The binder covers a patch of β-strands, an adjoining loop and the N-terminus of its target, a YafQ family toxin from a type II toxin-antitoxin system of Pseudomonas aeruginosa. It is an antibody Fv whose residues are marked HC (heavy chain) or LC (light chain) and numbered sequentially along each chain. All structures and binding effects here are computed, not measured.

Target sequence: MNREAVLHEQFKRELHNEKQAGRDLTKLKQAMQILSQGGVLPFEYCDGPLVSGQGSHTCVVGIGLHLIYKVDVEMGWVVFARLGSSSIFE

Starting design: VH: EVQLQQSGPELVKPGASVKMSCKASGYTSTSRAIHWVKQKPGQGLEWIGFINMGQGYIKYNEKFKGKATLTSDKSSSTAYMELSSLTSKDSAVYYCARREYGRGGFAYWGQGTTLTVSS VL: DVLMTQTPLSLPVSLGDQASISCRSSQSLSSLFHNERLEWYLQKPGQSPKLLIYKVSNRDSGVPDRFSGSGSGTDFTLKISRVEAEDLGVYYCFQGLDTPYTFGGGTKLEIK

At the start, the target's loop presents Glu74 to hydrogen bonds from HC His35 and LC Tyr101 and to salt bridges from HC Arg99 and LC Arg37. HC Phe50 and HC Tyr57 cover target Val73, while LC Phe33 lies against the strands. Below, residues without a chain label belong to the target.

## Design 1

HC Gln55 to Ser replaces a hydrogen-bond partner of the Asn2 backbone, and HC Arg103 to Asp replaces a residue without a steady contact. With these swaps, the binder is predicted to grip the target better, and both carry forward.

HC Ser55 rests on Met1, HC Asp103 meets Met75 and Trp77, and LC Thr99 gains hydrogen bonds to Gln54, although LC Arg37 loses its bridge to Glu74. Shorter side chains may let the antibody settle differently, but neither swap can be credited alone.

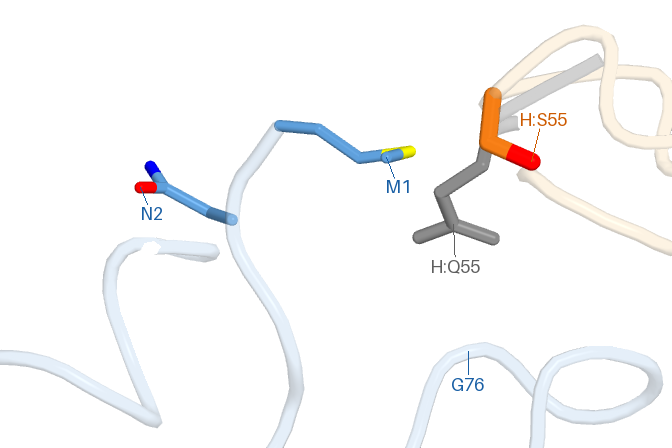
HC Gln55 to Ser near Met1, Asn2 and Gly76, with the old side chain gray, the new one orange and target residues blue. These views use one predicted model apiece and draw its polar contacts as dashes; the text follows the consensus of the predictions, so the two can differ.

## Design 2

LC Leu32 to Arg alters a residue that grazes His8 and Ala81, while LC Tyr101 to Phe alters one that hydrogen-bonds to Glu74. Predicted affinity declines steeply from the running best.

No reliable pose emerges, so the new contacts are unknown. Losing the hydroxyl that serves Glu74 could be costly, as could adding positive charge near Arg82.

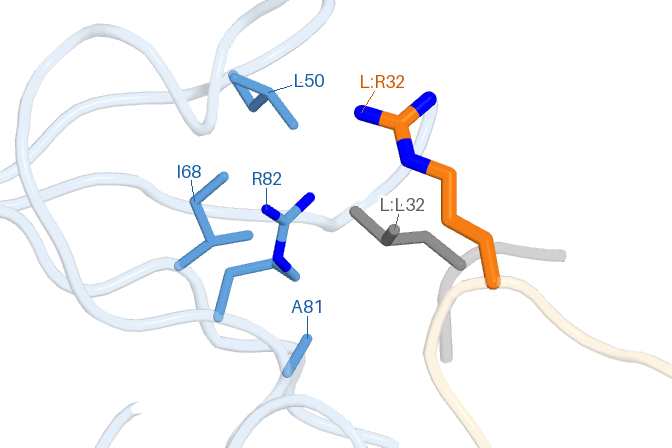
LC Leu32 to Arg near Leu50, Ile68, Ala81 and Arg82.

## Design 3

HC Asn52 to Tyr changes a partner of the Glu74 backbone, and LC Phe33 to Asn changes the ring covering Ser56, Ile68, Tyr69, Lys70 and Ala81. Given these swaps, the binder is expected to bind far worse than the running best.

Its placement is uncertain. A small amide probably cannot replace the ring's broad packing, and tyrosine may crowd the target loop.

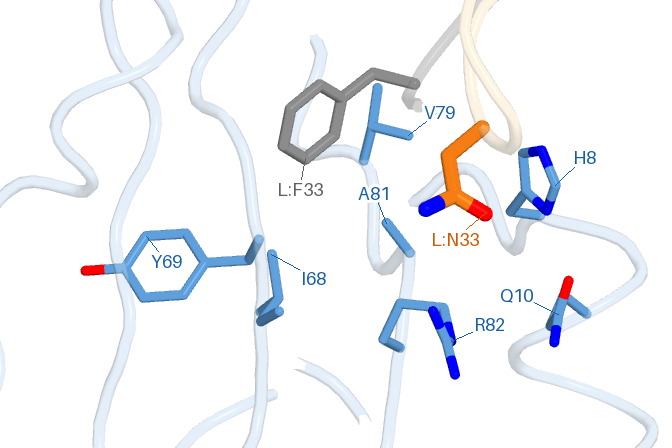
LC Phe33 to Asn, laid onto the earlier pose, near Ile68, Tyr69, Val79 and Ala81.

## Design 4

HC Ser55 to Val changes a contact with Met1, and LC Leu32 to Gln a faint one with His8 and Ala81. The pair greatly hinders predicted binding relative to the running best.

Without a dependable pose, contacts cannot explain why these modest changes cost so much.

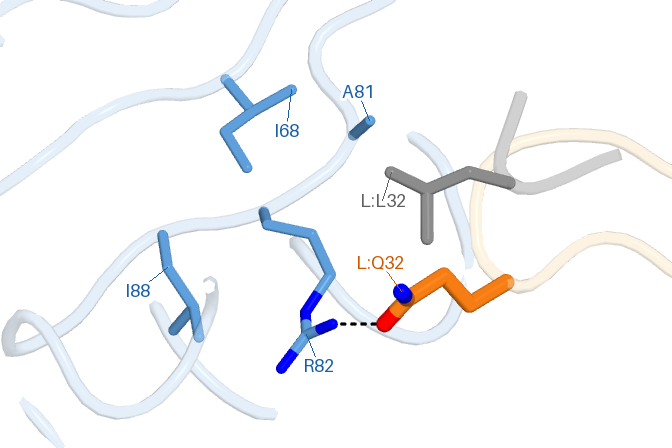
LC Leu32 to Gln near Ile68, Ala81, Arg82 and Ile88.

## Design 5

HC Ala33 to Thr enlarges a residue that brushes Glu74, and HC Asp103 to Gln neutralizes the one against Met75 and Trp77. This variant shows much poorer modelled binding than the running best.

The complex is poorly defined. Branched threonine may crowd Glu74, or glutamine may fit less well than the shorter aspartate.

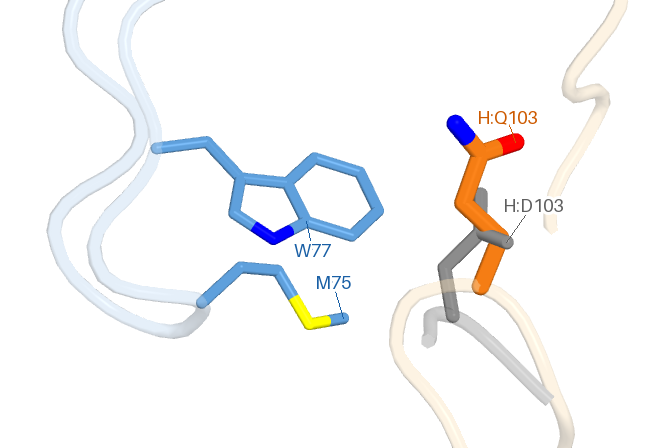
HC Asp103 to Gln, laid onto the earlier pose, near Met75 and Trp77.

## Design 6

HC Ser55 to Ile and LC Leu32 to Ile revisit the contact with Met1 and the light touch on His8 and Ala81. With both, the predicted grip is far weaker than that of the running best.

No trustworthy pose results. Isoleucine, like valine, branches close to the backbone, which these antibody loops may tolerate poorly.

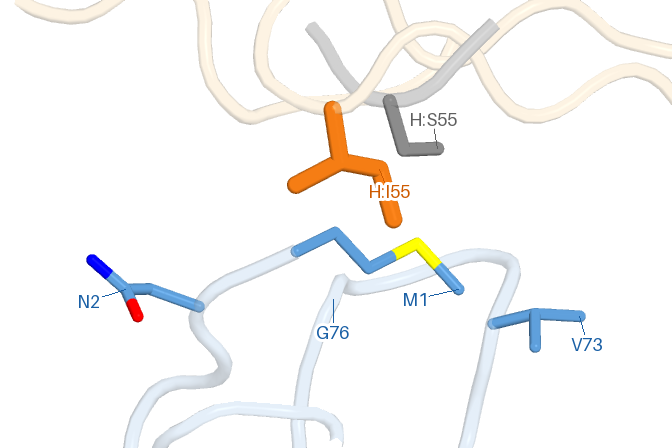
HC Ser55 to Ile near Met1, Asn2, Val73 and Gly76.

## Design 7

LC Arg37 to Tyr replaces what is now a salt-bridge partner of Asp72, and LC Tyr101 to Ala removes a ring that packs against and hydrogen-bonds to Glu74. Computed affinity falls far below the running best.

The new arrangement is unresolved, but depriving both acidic residues of a partner is a plausible cause.

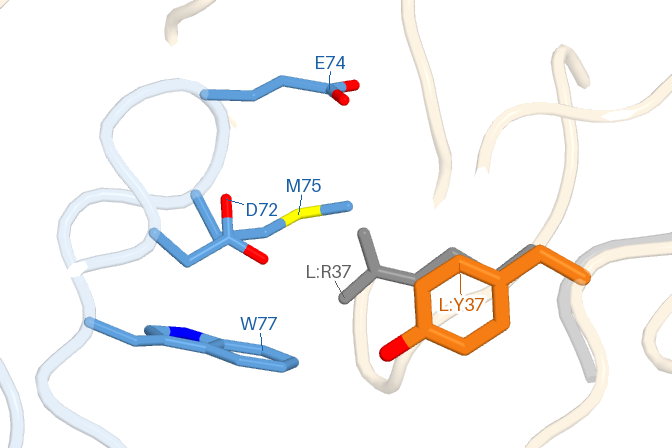
LC Arg37 to Tyr, laid onto the earlier pose, near Asp72, Glu74, Met75 and Trp77.

## Design 8

LC His34 to Tyr changes a hydrogen-bond partner of Lys70, and LC Leu97 to Tyr a residue with no lasting contact. Given these swaps, the binder is expected to bind better, and it becomes the running best.

LC Tyr34 keeps the hydrogen bond and also packs against Lys70, while LC Tyr97 only skims Gln54. HC Asn52 regains a bond to the Val73 backbone, and LC Thr99 loses its bonds to Gln54. An aromatic ring suits lysine's long hydrocarbon stem, which may contribute to the pair's gain.

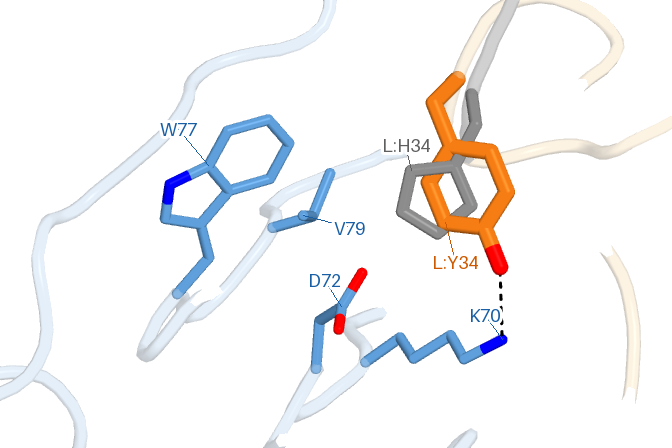
LC His34 to Tyr near Lys70, Asp72, Trp77 and Val79.

## Design 9

HC Phe106 to Leu and LC Ser30 to Leu change residues that make no steady contact with the target. Together they help predicted binding and join the running best.

Neither leucine engages the target, so the contacts do not explain the gain. An indirect effect on loop shape is possible.

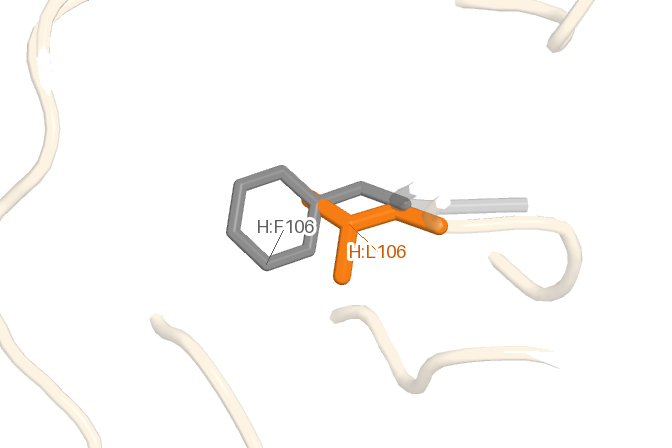
HC Phe106 to Leu, with no target residue close enough to draw.

## Design 10

HC Ser55 to Tyr enlarges a residue that now just reaches Met1, and HC Asp103 to Glu lengthens the one against Met75 and Trp77. The variant shows far poorer predicted binding than the running best.

HC Tyr55 spreads over Met1, Asn2 and Gly76, while HC Glu103 keeps Trp77 but loses Met75. Since charge is preserved, excess size at either position may be responsible.

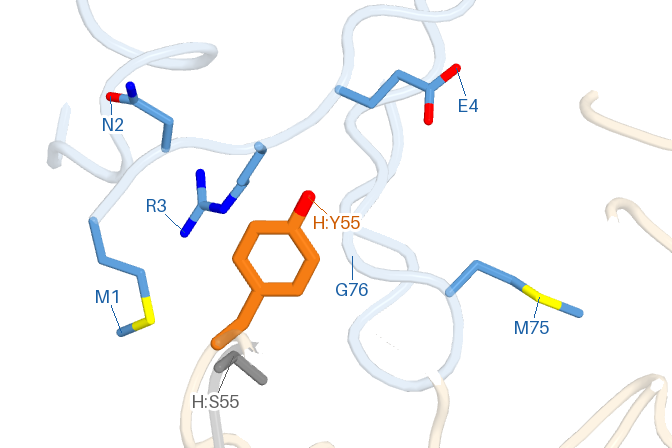
HC Ser55 to Tyr near Met1, Asn2, Met75 and Gly76.

## Design 11

HC Gly54 to Arg and LC Asn35 to Pro both replace residues lacking a persistent contact. With them, the binder grips the modelled target better and becomes the running best.

HC Arg54 lies against Met1, while LC Pro35 still makes no steady contact. Arginine's long stem may supply useful packing, proline may stiffen its loop, or both may matter.

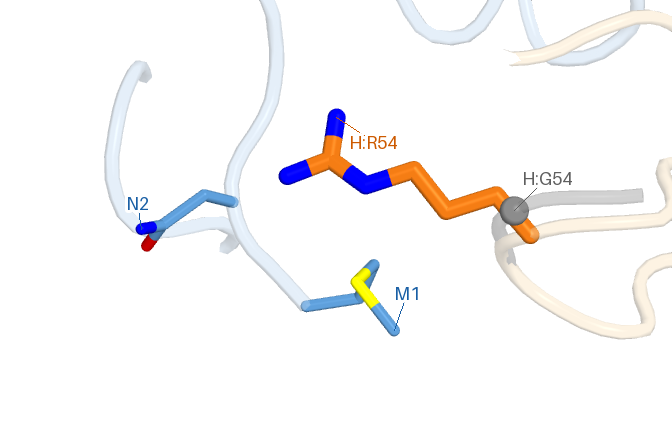
HC Gly54 to Arg near Met1 and Asn2.

## Design 12

HC Asn52 to Ser shortens the residue bonded to the backbone of Val73 and Glu74, and HC Gly102 to Tyr enlarges one that grazes Met75 and Trp77. Predicted affinity drops sharply from the running best.

The binder finds no convincing placement. Serine may fall short of the backbone, and tyrosine may lack room where glycine fits.

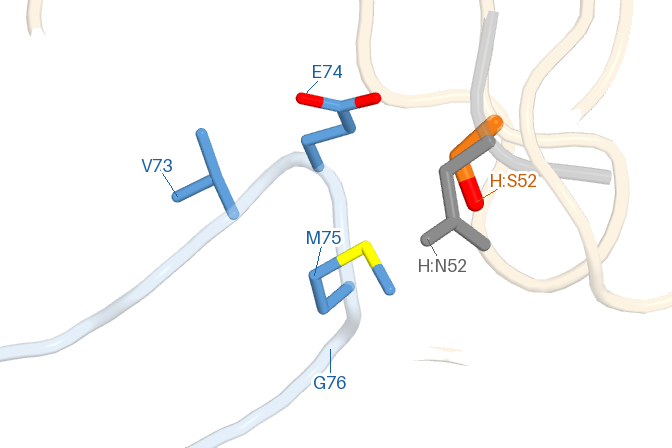
HC Asn52 to Ser near Val73, Glu74, Met75 and Gly76.

## Design 13

HC Arg54 to Ser trims the side chain on Met1, and HC Gly102 to Ser adds one at the slight contact with Met75 and Trp77. Given both, the binder is expected to bind worse than the running best.

HC Ser54 scarcely reaches Met1, while HC Ser102 meets Trp77. Reduced packing at the N-terminus, or the loss of glycine's backbone freedom, may outweigh the added contact.

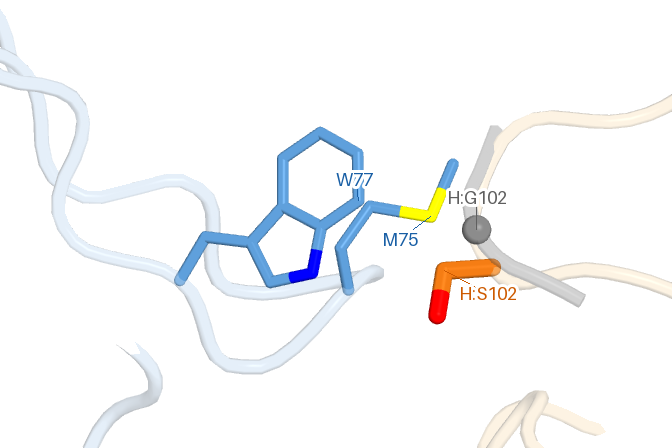
HC Gly102 to Ser near Met75 and Trp77.

## Design 14

HC Ala33 to Arg changes a marginal contact with Glu74, and LC Tyr34 to Arg replaces the ring that holds Lys70. The swaps severely hinder computed binding compared with the running best.

No pose is dependable. Arginine may be too bulky beside Glu74 despite its complementary charge, and it may repel Lys70 at the other site.

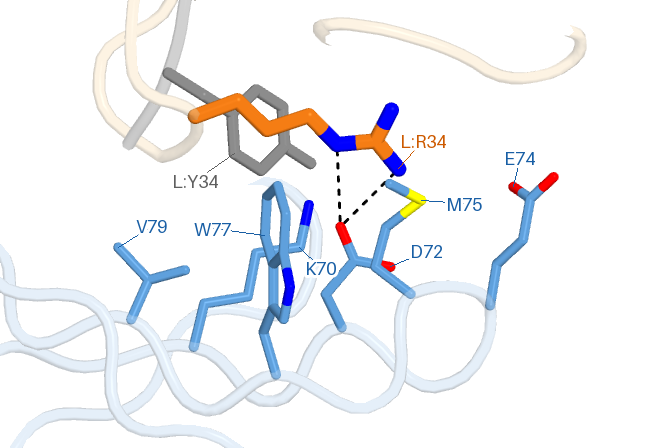
LC Tyr34 to Arg near Lys70, Asp72, Trp77 and Val79.

## Design 15

HC Ser55 to Asp adds charge at the faint Met1 contact, and HC Asp103 to Lys reverses it against Met75 and Trp77. This variant shows much poorer predicted binding than the running best.

HC Asp55 rests on Met1, but HC Lys103 has no steady contact, like the original arginine. Long, positive side chains seem ill suited here, although the new aspartate may share the blame.

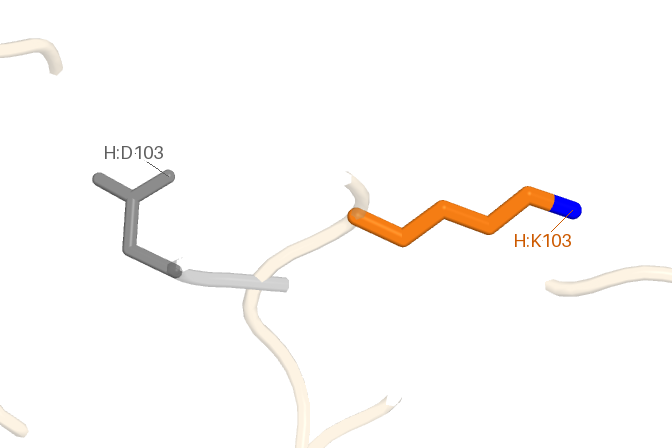
HC Asp103 to Lys, with the old binder laid onto the new pose and no target residue close enough to draw.

## Design 16

HC Tyr57 to Gln replaces a ring on Val73, and LC Tyr101 to Trp replaces one hydrogen-bonded to Glu74. With these swaps, the predicted grip is weaker than that of the running best.

HC Gln57 still covers Val73, but LC Trp101 only brushes Glu74. The lost bond and packing are a likely cost, though glutamine may also be a poorer partner for valine.

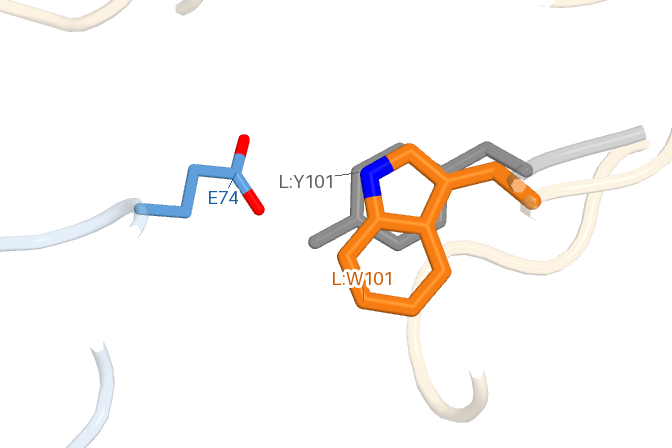
LC Tyr101 to Trp near Glu74.

## Design 17

HC Asp103 to Trp changes the contact with Met75 and Trp77, and LC Tyr101 to His changes the ring bonded to Glu74. Modelled affinity declines greatly from the running best.

HC Trp103 meets Val6 and Trp77, and LC His101 keeps the hydrogen bond without the packing. LC Tyr34 switches its bond from Lys70 to Asp72, and LC Arg37 loses its salt bridge. The swaps appear to disturb the polar network beyond their own sites.

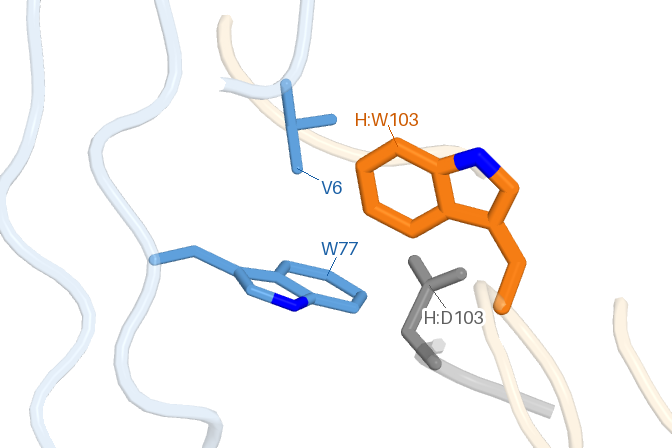
HC Asp103 to Trp near Val6 and Trp77, with the old binder laid onto the new pose.

## Design 18

HC Arg99 to Lys alters a residue that bridges to Glu74 and packs against it and Met75. LC Phe33 to Ser removes the ring spanning the strands. Together they strongly hinder predicted binding relative to the running best.

HC Lys99 retains only the salt bridge. LC Ser33 hydrogen-bonds to Ser56 but packs against Lys70 alone, suggesting that polar contacts cannot make up for the surface left uncovered.

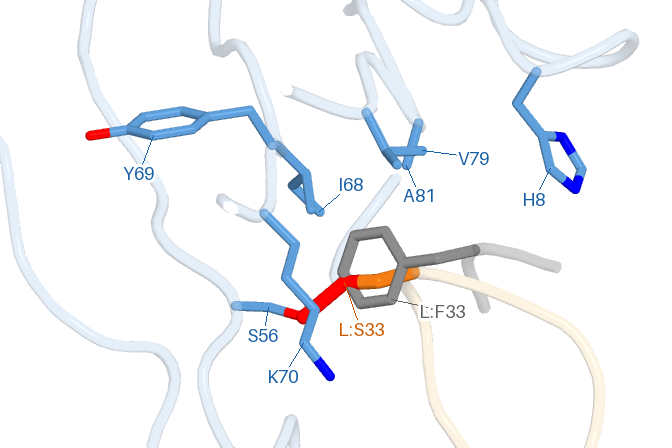
LC Phe33 to Ser near Ser56, Ile68, Tyr69, Lys70, Val79 and Ala81.

## What the target wants

Design 11 is the overall best, with far better predicted binding than the start. It carries HC Gly54 to Arg, HC Gln55 to Ser, HC Arg103 to Asp and HC Phe106 to Leu, along with LC Ser30 to Leu, LC His34 to Tyr, LC Asn35 to Pro and LC Leu97 to Tyr.

Final design: VH: EVQLQQSGPELVKPGASVKMSCKASGYTSTSRAIHWVKQKPGQGLEWIGFINMRSGYIKYNEKFKGKATLTSDKSSSTAYMELSSLTSKDSAVYYCARREYGDGGLAYWGQGTTLTVSS VL: DVLMTQTPLSLPVSLGDQASISCRSSQSLLSLFYPERLEWYLQKPGQSPKLLIYKVSNRDSGVPDRFSGSGSGTDFTLKISRVEAEDLGVYYCFQGYDTPYTFGGGTKLEIK

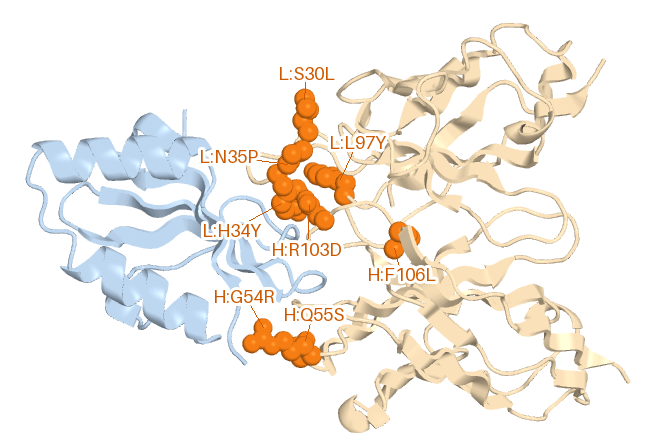
The final complex, with the target pale blue, the binder pale orange and side chains that differ from the start as orange spheres.

The predictions favor surrounding Glu74 with hydrogen-bond donors at HC His35 and LC Tyr101 and a broad positive side chain at HC Arg99. The amide of HC Asn52 holds the loop's backbone, aromatic HC Phe50 and HC Tyr57 cover Val73, and positive LC Arg37 pairs with Asp72. On the strands, they favor rings: LC Phe33 for wide packing and LC Tyr34 for Lys70. They also favor short HC Asp103 against Met75 and Trp77, and long HC Arg54 beside small HC Ser55 at Met1.

Because every swap comes paired, individual preferences remain inferences. The predictions argue against enlarging HC Ala33, HC Ser55, HC Gly102 or HC Asp103, replacing LC Leu32 or LC Tyr101, and trading the ring of LC Phe33 for a small polar side chain.